Redesigning a nanobody against precorrin-6A reductase

The target is precorrin-6A reductase from Alphaproteobacteria, possibly only one domain of it: MTAKADHILLLAGTSEARQLAGTLAETFPESRLSASFAGAVRDLPDLGVPTRVGGFGGTKGLLAFMRHEGITVIVDATHPFAAQMSRNAAEAAKMLKVPLVRLERPCWHPGEADAWTNVLSMDDAAEALPDGARAFLAIGRKEIERFTHRNDIFGLVRMIEPPKTRLPSAWELILSRPPASADDEVSLFLEKNITHVVTKNSGGSRSYAKIEAARVLKLPVIMIARPELPEAETAPTNSALVDRLRQILARGS
The binder is a nanobody, numbered here sequentially from its first residue, and its starting sequence is: QVQLVESGGGLVQAGGSLRLSCAASGFAVRIAINHWYRQAPGKEREWVAAILPSDSSTHYADSVKGRFTISRDNAKNTVYLQMNSLKPEDTAVYYCNVRILLDPLHPSIYWGQGTQVTVSA

The predicted pose of the binder on its target:
């Protein structure tokens, strides 16, 4: 009987997935691990495991890859807003009858002092900004063009990589990661006289400083809700995901 | 109507001090974020300092930290900028600016007319 070892496909949405990839490689040395990163990652580190960048060509391409490579389990660690990839992964896992576990950190929730307006889309977020707003746009490079028709506002845009679309000349672009400190965000918002914060509900602690700063400054927040995703088994942390994956791989053996 | 009137500018030697005032009407300074900005000839307007309404915490640009102090007198409805150890680089028109927090759906940002500060070498 020649049972094959498991082959884990990690769908990584951020550079932080390096920690998860390393943890999976150490925890499951008997399993093959392939990491796939979205095209938004500029610096692809050497993880010591097979790594690829870019899309698969929809569900059909993902299926073909999974069959060819003998993938036995999917870990979906994409960004919560990468809805199409998560849908493709859920569909491919169902068709191939392989387990899927999604890393899904909790949403942010407003506190008593917060002034949030929840919206369902980028277009709704752009329409929610009043005339003359000075908006901090914590929006991805793919979505920022949904706002660029607003000639009546000032946009302060922060991104890791430059946008593909030309920003209005009055707007300001900052190429950096979010700061860890809320005080840094407060100073930035005061310096640029920011009146509104527009952000995706990413959850987690890494990008929360802008929410704390908005709270301190009593700024309205236009919060873009996460897209609905197909039902899947979820884990809220790397640790919980590893524990669940251990159970899955043990049953397969 | 919201009005902001700056005063206290003038000519001063390097190392000297000035105190700027921003007298406000049409709103209470205690409920607003109060700022000072400045604009040197040929340069873009830059932020200098702010004082928050809730805890009266103060924030400063790196270029002025330790030398400038923003303060507020709620009874006089006036915001101040104490400028010490002045340098020629501080030469600019100084503007008070306020963000009124009464209507978060409509940003209420008001500027004063500005007051000239000139620091001679």
């Amino acid at each position: 009987m020649t049972a094959k070892a498991d082959h884990i496909l990690l769908l990584a949405g951020t550079s932080e997935a390096r920690q998860l990839a390393g943890t999976l490689a150490e925890t499951f040395p008997e399993s093959r691990l392939s990491a796939s990163f979205a095209g938004a990652v500029r610096d692809l580190p050497d993880l010591g495991v097979p790594t690829r960048v870019g899309g698969f060509g929809g569900t059909k391409g993902l299926l073909a890859f999974m069959r060819h490579e003998g993938i036995t389990v999917i870990v979906d660690a994409t960004h919560p807003f990468a809805a199409q990839m998560s849908r493709n992964a859920a569909e491919a896992a169902k068709m191939l009858k392989v387990p899927l576990v999604r890393l899904e950190r909790p949403c942010w929730h407003p506190g008593e002092a917060d002034a949030w307006t929840n919206v369902l889309s980028m277009d709704d977020a752009a329409e929610a900004l009043p005339d003359g707003a000075r908006a901090f746009l914590a929006i991805g490079r793919k979505e920022i063009e949904r706002f660029t028709h607003r000639n009546d506002i000032f946009g302060l845009v922060r991104m890791i990589e430059p946008p593909k679309t030309r920003l209005p000349s009055a707007w300001e672009l900052i190429l950096s990661r979010p700061p860890a400190s809320a005080d840094d965000e407060v100073s930035l918002f005061l310096e640029k006289n920011i009146t509104h914060v527009v952000t995706k509900n990413s959850g987690g602690s890494r990008s929360y400083a802008k929410i704390e700063a908005a709270r301190v400054l009593k700024l309205p927040v236009i919060m873009i809700a996460r897209p609905e995703l197909p039902e899947a088994e979820t884990a809220p942390t790397n640790s919980a995901l590893v524990d669940r994956l251990r159970q899955i791989l043990a049953r397969g053996s | 109507q919201v009005q902001l009137v700056e005063s206290g500018g003038g000519l001063v030697q390097a190392g000297g001090s000035l105190r700027l005032s921003c007298a406000a009407s049409g709103f209470a300074v205690r409920i607003a974020i109060n700022h000072w900005y400045r604009q040197a000839p040929g340069k873009e307007r830059e932020w200098v300092a702010a004082i928050l309404p809730s805890d009266s915490s103060t924030h400063y640009a790196d270029s002025v930290k330790g030398r400038f102090t923003i303060s507020r007198d709620n009874a006089k409805n006036t915001v101040y900028l104490q400028m010490n150890s002045l340098k020629p680089e501080d030469t600019a028109v100084y503007y008070c600016n306020v963000r009124i927090l009464l209507d978060p759906l409509h940003p209420s940002i008001y500027w004063g007319q500005g007051t000239q500060v000139t620091v001679s070498a």

Every complex described below is a computed model, and every verdict on binding is a prediction drawn from how good that modelled interface looks, not a measurement.

1. Round 1 makes two mutations in CDR3 of the starting design, R99I and P107F. With both made, binding of this nanobody to the target would probably be improved, so the pair is carried forward as the new reference. In the starting design, the R99 side chain hydrogen-bonds to the backbone of the target's I194, while P107 sits against P130, T195 and H196. I99 gives up that hydrogen bond and rests on N193 and T195 instead. F107 keeps all of P107's contacts and adds G132 and A133. The larger aromatic surface at 107 may explain the gain, but the two mutations arrive together and neither can be credited alone.

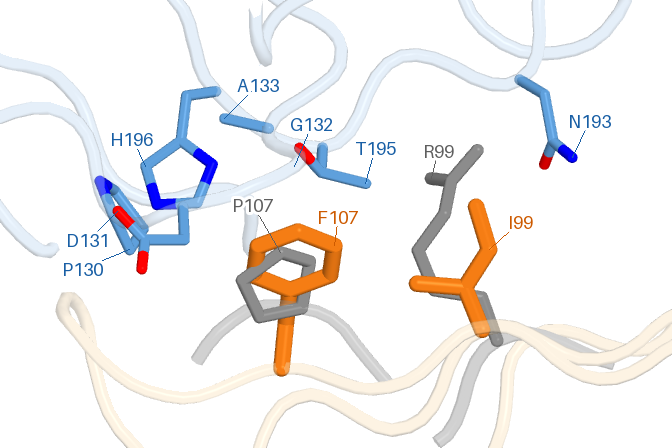
Close-up of P107F and R99I, with the old side chains gray, the new ones orange and the target's residues blue, including P130, G132, A133, N193, T195 and H196. Dashes in these pictures mark polar contacts in a single prediction; a bond that most other predictions lack is treated as absent in the text.

2. Round 2 takes L52Y and S54F in CDR2 together with L101F in CDR3. Edited this way, the binder is expected to hold the target just as strongly, and the reference stands. The Y52 side chain hydrogen-bonds to the backbone of the target's L217 and also reaches K218, and F101 adds T195 to the L219 and P220 contacts that L101 already had. D55 of the binder gains a salt bridge with K218. Against that, H35 and A50 both come away from L190, I99 leaves N193, and F54 finds nothing steady to touch. The gains and losses plausibly cancel.

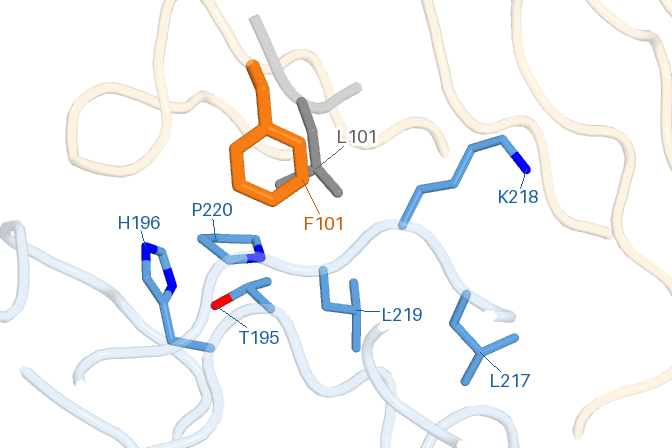
Close-up of L101F, with the target's T195, H196, L217, K218, L219 and P220 drawn.

3. Round 3 tests position 107 by itself, with F107I. Provided this mutation is present, the binder's predicted hold on the target loosens, and F107 stays in the reference. I107 still reaches P130, A133, T195 and H196 but loses G132, and its neighbor I109 lets go of the target's R134. Isoleucine is greasy enough for this spot, but it is smaller than phenylalanine and has no ring, so it probably covers less of the surface.

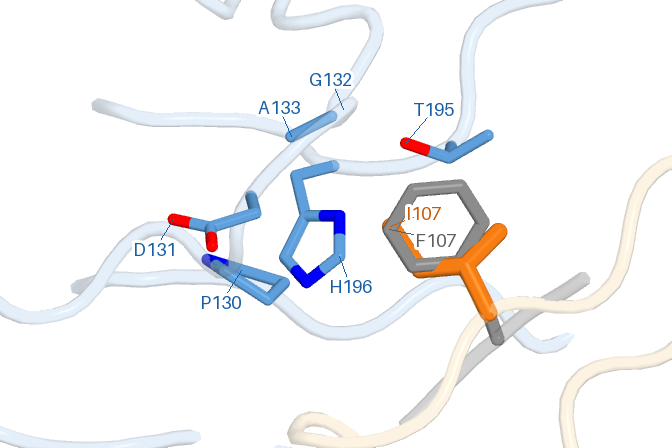
Close-up of F107I, with the target's P130, D131, G132, A133, T195 and H196 drawn.

4. Round 4 combines I33V in CDR1 with F107Y in CDR3. If both were made, binding would probably be badly compromised, and the reference is kept. Before the change, I33 only grazes L190, L217 and L219, while F107 is in full contact with P130, G132, A133, T195 and H196. Afterwards the model cannot place the binder reliably, so there are no new contacts to interpret. One possible cause is the polar hydroxyl that tyrosine adds at 107, but this pair cannot separate it from I33V.

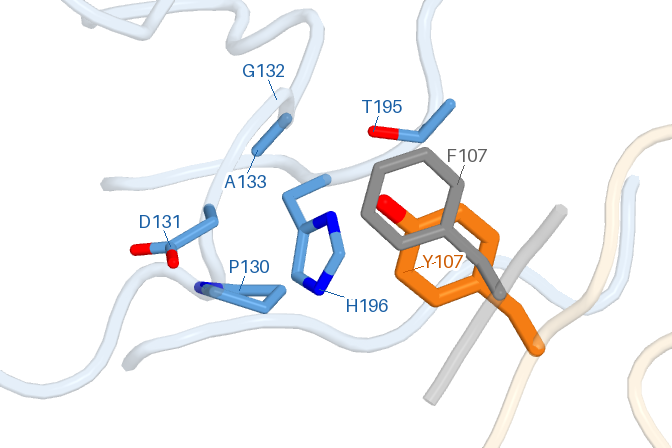
Close-up of F107Y, with the target's P130, D131, G132, A133, T195 and H196 drawn.

5. Round 5 is a single mutation in CDR3, L101S. A binder edited this way is predicted to bind the target less strongly, and L101 remains in the reference. L101 lies against the target's L219 and P220, whereas S101 makes only glancing contact with K218 and P220. Y37, in the framework, picks up N193, but that does not appear to compensate. Serine is small and polar, so it likely leaves a nonpolar patch of the target poorly covered.

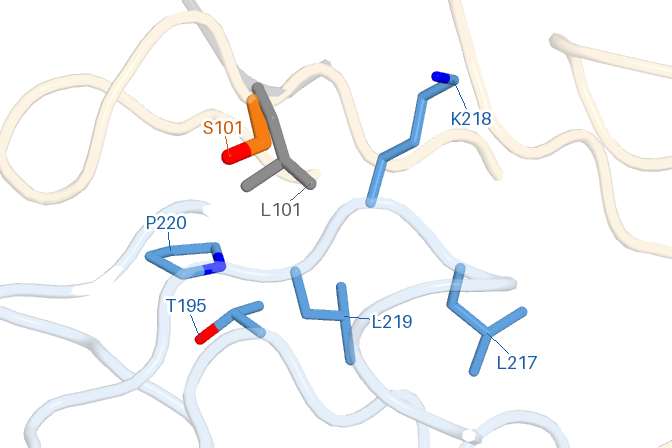
Close-up of L101S, with the target's T195, L217, K218, L219 and P220 drawn.

6. Round 6 brings A50N in CDR2 together with P104S and I109L in CDR3. Provided all three are present, the binder's hold on the target should loosen severely, and none is kept. In the reference, A50 rests on the target's L190, I109 covers R134 and T195, and P104 both touches P220 and makes a hydrogen bond from its own backbone to H196. The variant has no dependable modelled position, so the fate of these contacts is unknown. N50 would set a larger, polar side chain beside a leucine, which may hurt, but the blame cannot be divided among the three.

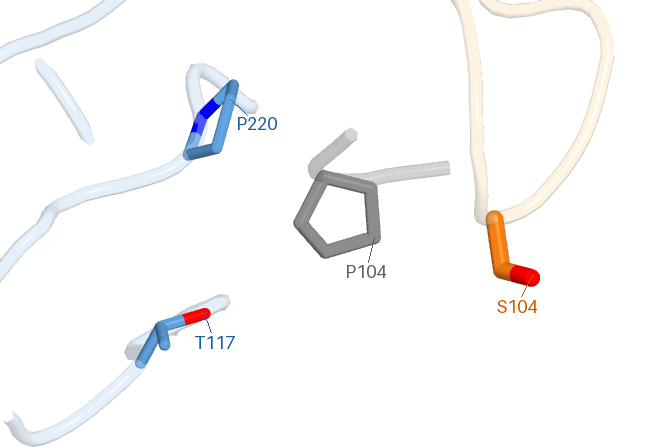
Close-up of P104S, the variant laid onto the earlier design's pose, with the target's T117 and P220 drawn.

7. Round 7 changes L52F in CDR2, and N97Y and I99H in CDR3. If these were made together, binding would probably be heavily compromised, and the reference is unchanged. The original L52 covers the target's L217, N97 brushes N193, and I99 sits on N193 and T195. Here too the model fails to settle on a credible arrangement. Y97 is far bulkier than the asparagine it replaces and may not fit, though the round does not isolate it.

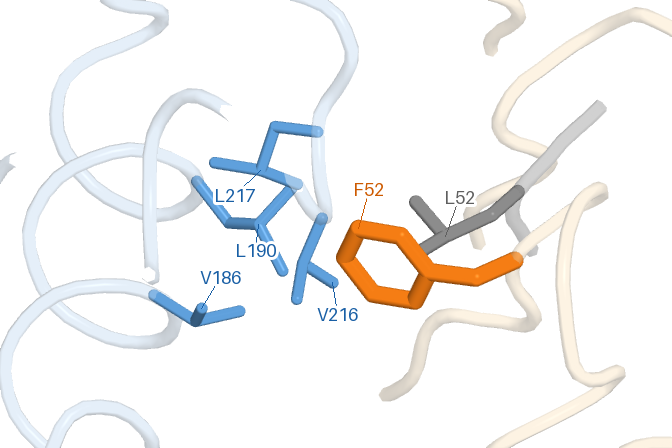
Close-up of L52F, with the target's V186, L190, V216 and L217 drawn.

8. Round 8 returns to position 101 with L101Y alone. A binder carrying this mutation is predicted to bind the target more strongly, and Y101 enters the reference. L101 had covered L219 and P220. Y101 keeps P220, gives up L219, and adds T195, where its side chain also hydrogen-bonds to the target's backbone. Elsewhere I33 now rests on L190 and L217, and Y37 on N193. Tyrosine probably suits this spot because it offers both a broad ring and a polar hydroxyl, a combination that leucine, serine and phenylalanine all lack.

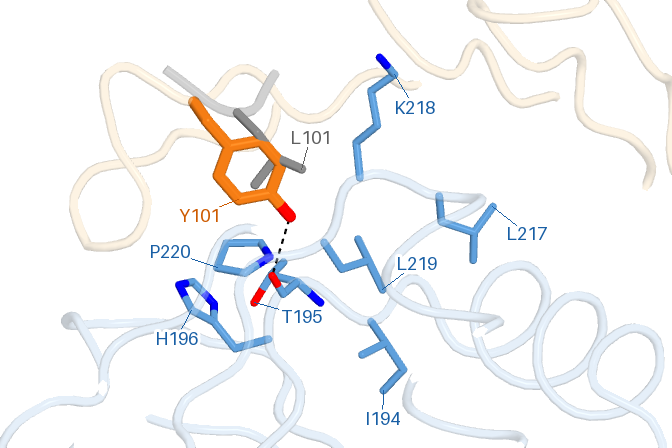
Close-up of L101Y, with the target's I194, T195, H196, L217, K218, L219 and P220 drawn.

9. Round 9 pairs A28T in CDR1 with I109N in CDR3. Provided both are present, the binder's hold on the target is expected to stay as it is, and neither is adopted. Position 28 has no steady contact before or after. At 109, isoleucine's packing on T195 is exchanged for a hydrogen bond between N109 and the target's N193, and Y37 hydrogen-bonds to N193 as well. A polar side chain facing a polar one is sensible chemistry, but the lost packing may offset it.

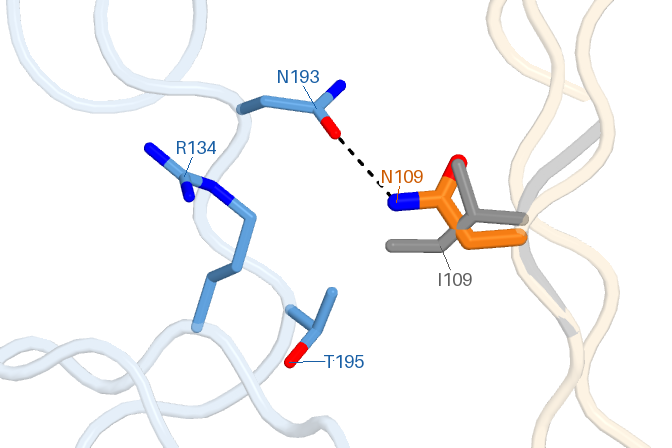
Close-up of I109N, with the target's R134, N193 and T195 drawn.

10. Round 10 is L105F, in CDR3. If it were made, binding would probably be untouched, and L105 stays. Leucine here skims T117, A128, P130 and H196, while F105 settles more firmly on T117 and A128. The firmer contact brings no predicted benefit, and the contacts do not say why.

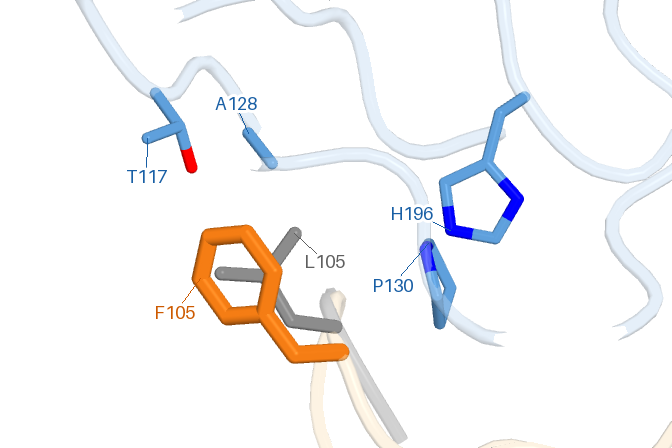
Close-up of L105F, with the target's T117, A128, P130 and H196 drawn.

11. Round 11 strips position 107 down with F107G. Edited this way, the binder is predicted to bind the target far less strongly, and F107 is retained. Of the phenylalanine's five contacts, only a graze against H196 survives. The loop also shifts its bonding: P104 loses both its backbone hydrogen bond to H196 and its packing on P220, while the backbone of L105 takes up a bond to H196. Glycine has no side chain to fill the space, which is the likeliest reason for the drop.

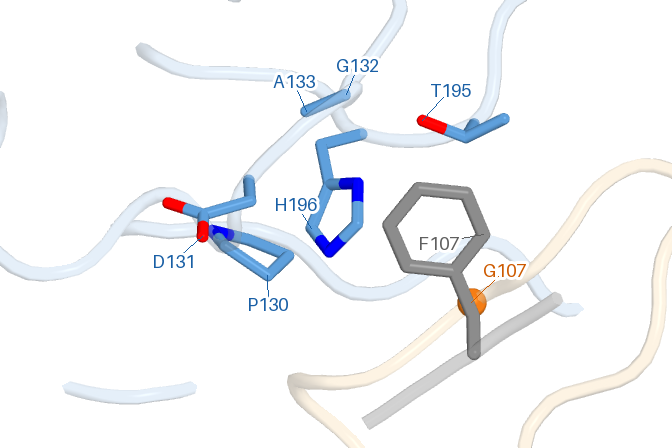
Close-up of F107G, with the target's P130, D131, G132, A133, T195 and H196 drawn.

12. Round 12 combines I33V in CDR1 with H106N and S108E in CDR3. Provided these are present, the binder's hold on the target should neither tighten nor loosen, and the reference stays. V33 keeps L217 but loses L190, a small retreat that fits a slightly shorter side chain. Positions 106 and 108 touch nothing steadily in either version. Meanwhile P53 gains K218 and H59 gains V186, which may make up for the loss.

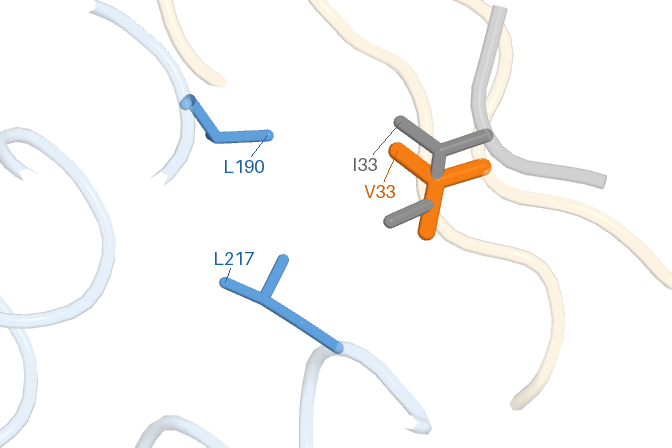
Close-up of I33V, with the target's L190 and L217 drawn.

13. Round 13 makes R30S and I33F in CDR1 and I109N in CDR3. With all three made, binding would probably be improved, and they are carried forward together. F33 leaves L190 and L217 for K218, which L52 now also touches and with which D55 forms a salt bridge. N109 and Y37 both hydrogen-bond to the target's N193. The costs are that H35 and A50 lose L190 and I99 loses T195, while position 30 has no steady contact either way. The new contacts with charged K218 and polar N193 may account for the gain, but no single mutation can claim it.

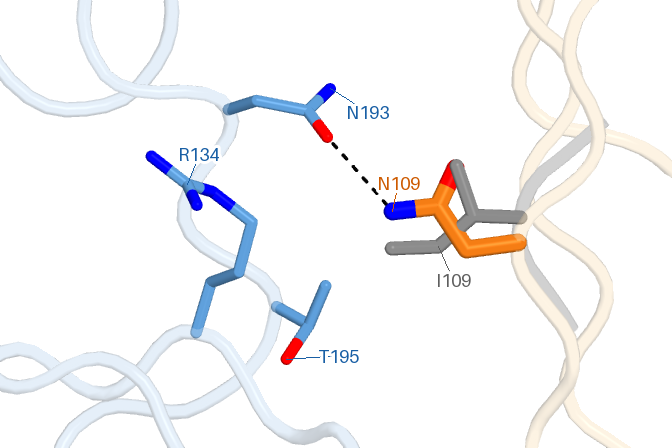
Close-up of I109N, with the target's R134, N193 and T195 drawn.

14. Round 14 tries F33V in CDR1, L52R in CDR2 and I99Y in CDR3. A binder edited this way is predicted to bind the target much less strongly, and the reference holds. F33 and L52 both rest on K218, with L52 also on L217, and I99 merely skims N193 and T195. The variant yields no modelled pose worth trusting. R52 would bring a positive charge close to the target's positively charged K218, a plausible source of trouble, although the other two changes could contribute.

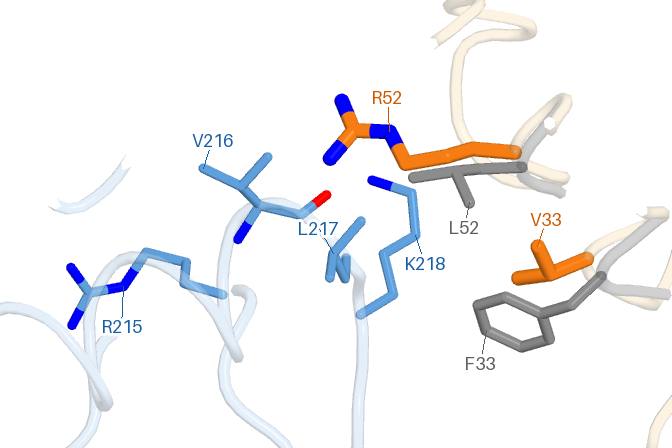
Close-up of L52R and F33V, the variant laid onto the earlier design's pose, with the target's R215, V216, L217 and K218 drawn.

15. Round 15 makes L52F alone. Provided it is present, the binder's predicted hold on the target stays level, and L52 is kept. F52 covers the same L217 and K218 as leucine did. W111 gains N193, while H59 loses L190 and L217. One nonpolar side chain has replaced another on the same surface, so a level result is unsurprising.

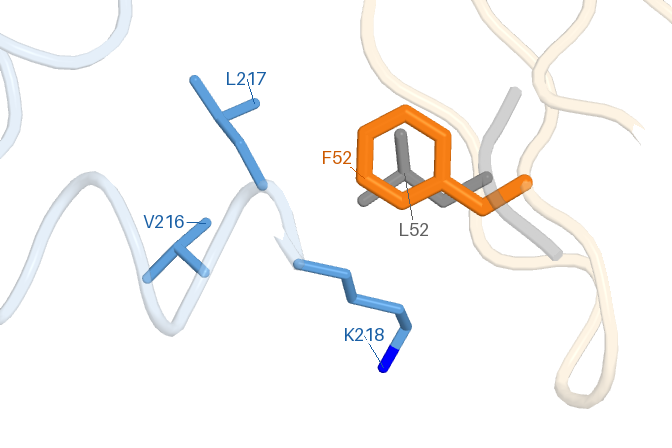
Close-up of L52F, with the target's V216, L217 and K218 drawn.

The best design overall is the one from round 13, predicted to bind far better than the starting nanobody. It carries R30S, I33F, R99I, L101Y, P107F and I109N: QVQLVESGGGLVQAGGSLRLSCAASGFAVSIAFNHWYRQAPGKEREWVAAILPSDSSTHYADSVKGRFTISRDNAKNTVYLQMNSLKPEDTAVYYCNVIIYLDPLHFSNYWGQGTQVTVSA

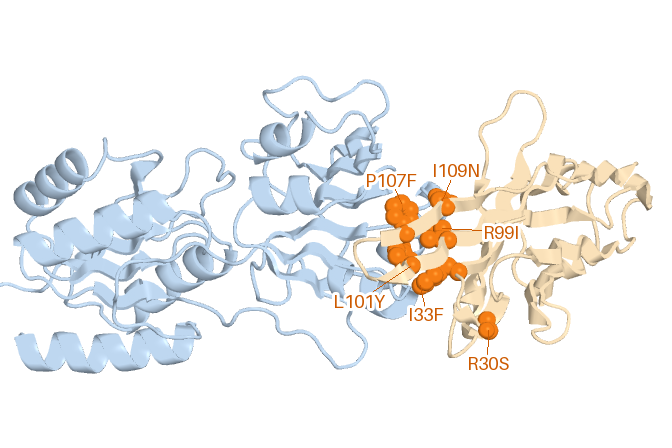
The whole final complex, with the target pale blue, the binder pale orange and the side chains that differ from the start shown as orange spheres.

What the predictions favor for this target is, first, a large nonpolar aromatic at 107, set against P130, G132, A133, T195 and H196. Isoleucine is weaker there and glycine much weaker; tyrosine is doubtful, having failed only alongside I33V. Position 101 favors tyrosine, which combines packing on P220 with a hydrogen bond to the backbone of T195, and serine is best avoided.

Position 52 needs a nonpolar side chain over L217 and K218. Leucine and phenylalanine serve equally well, and arginine is suspect beside the lysine. Around K218, the acidic D55 is worth keeping, and F33 may help. N193 calls for polar partners, supplied by Y37, N97 and N109, though N109 showed a benefit only in company with R30S and I33F.

Some advice rests on combinations alone: keep P104, whose backbone bonds to H196, and be wary of A50N, N97Y, and histidine or tyrosine at 99. Positions 28, 30, 106 and 108 make no steady contact, so they are poor places to look for direct gains.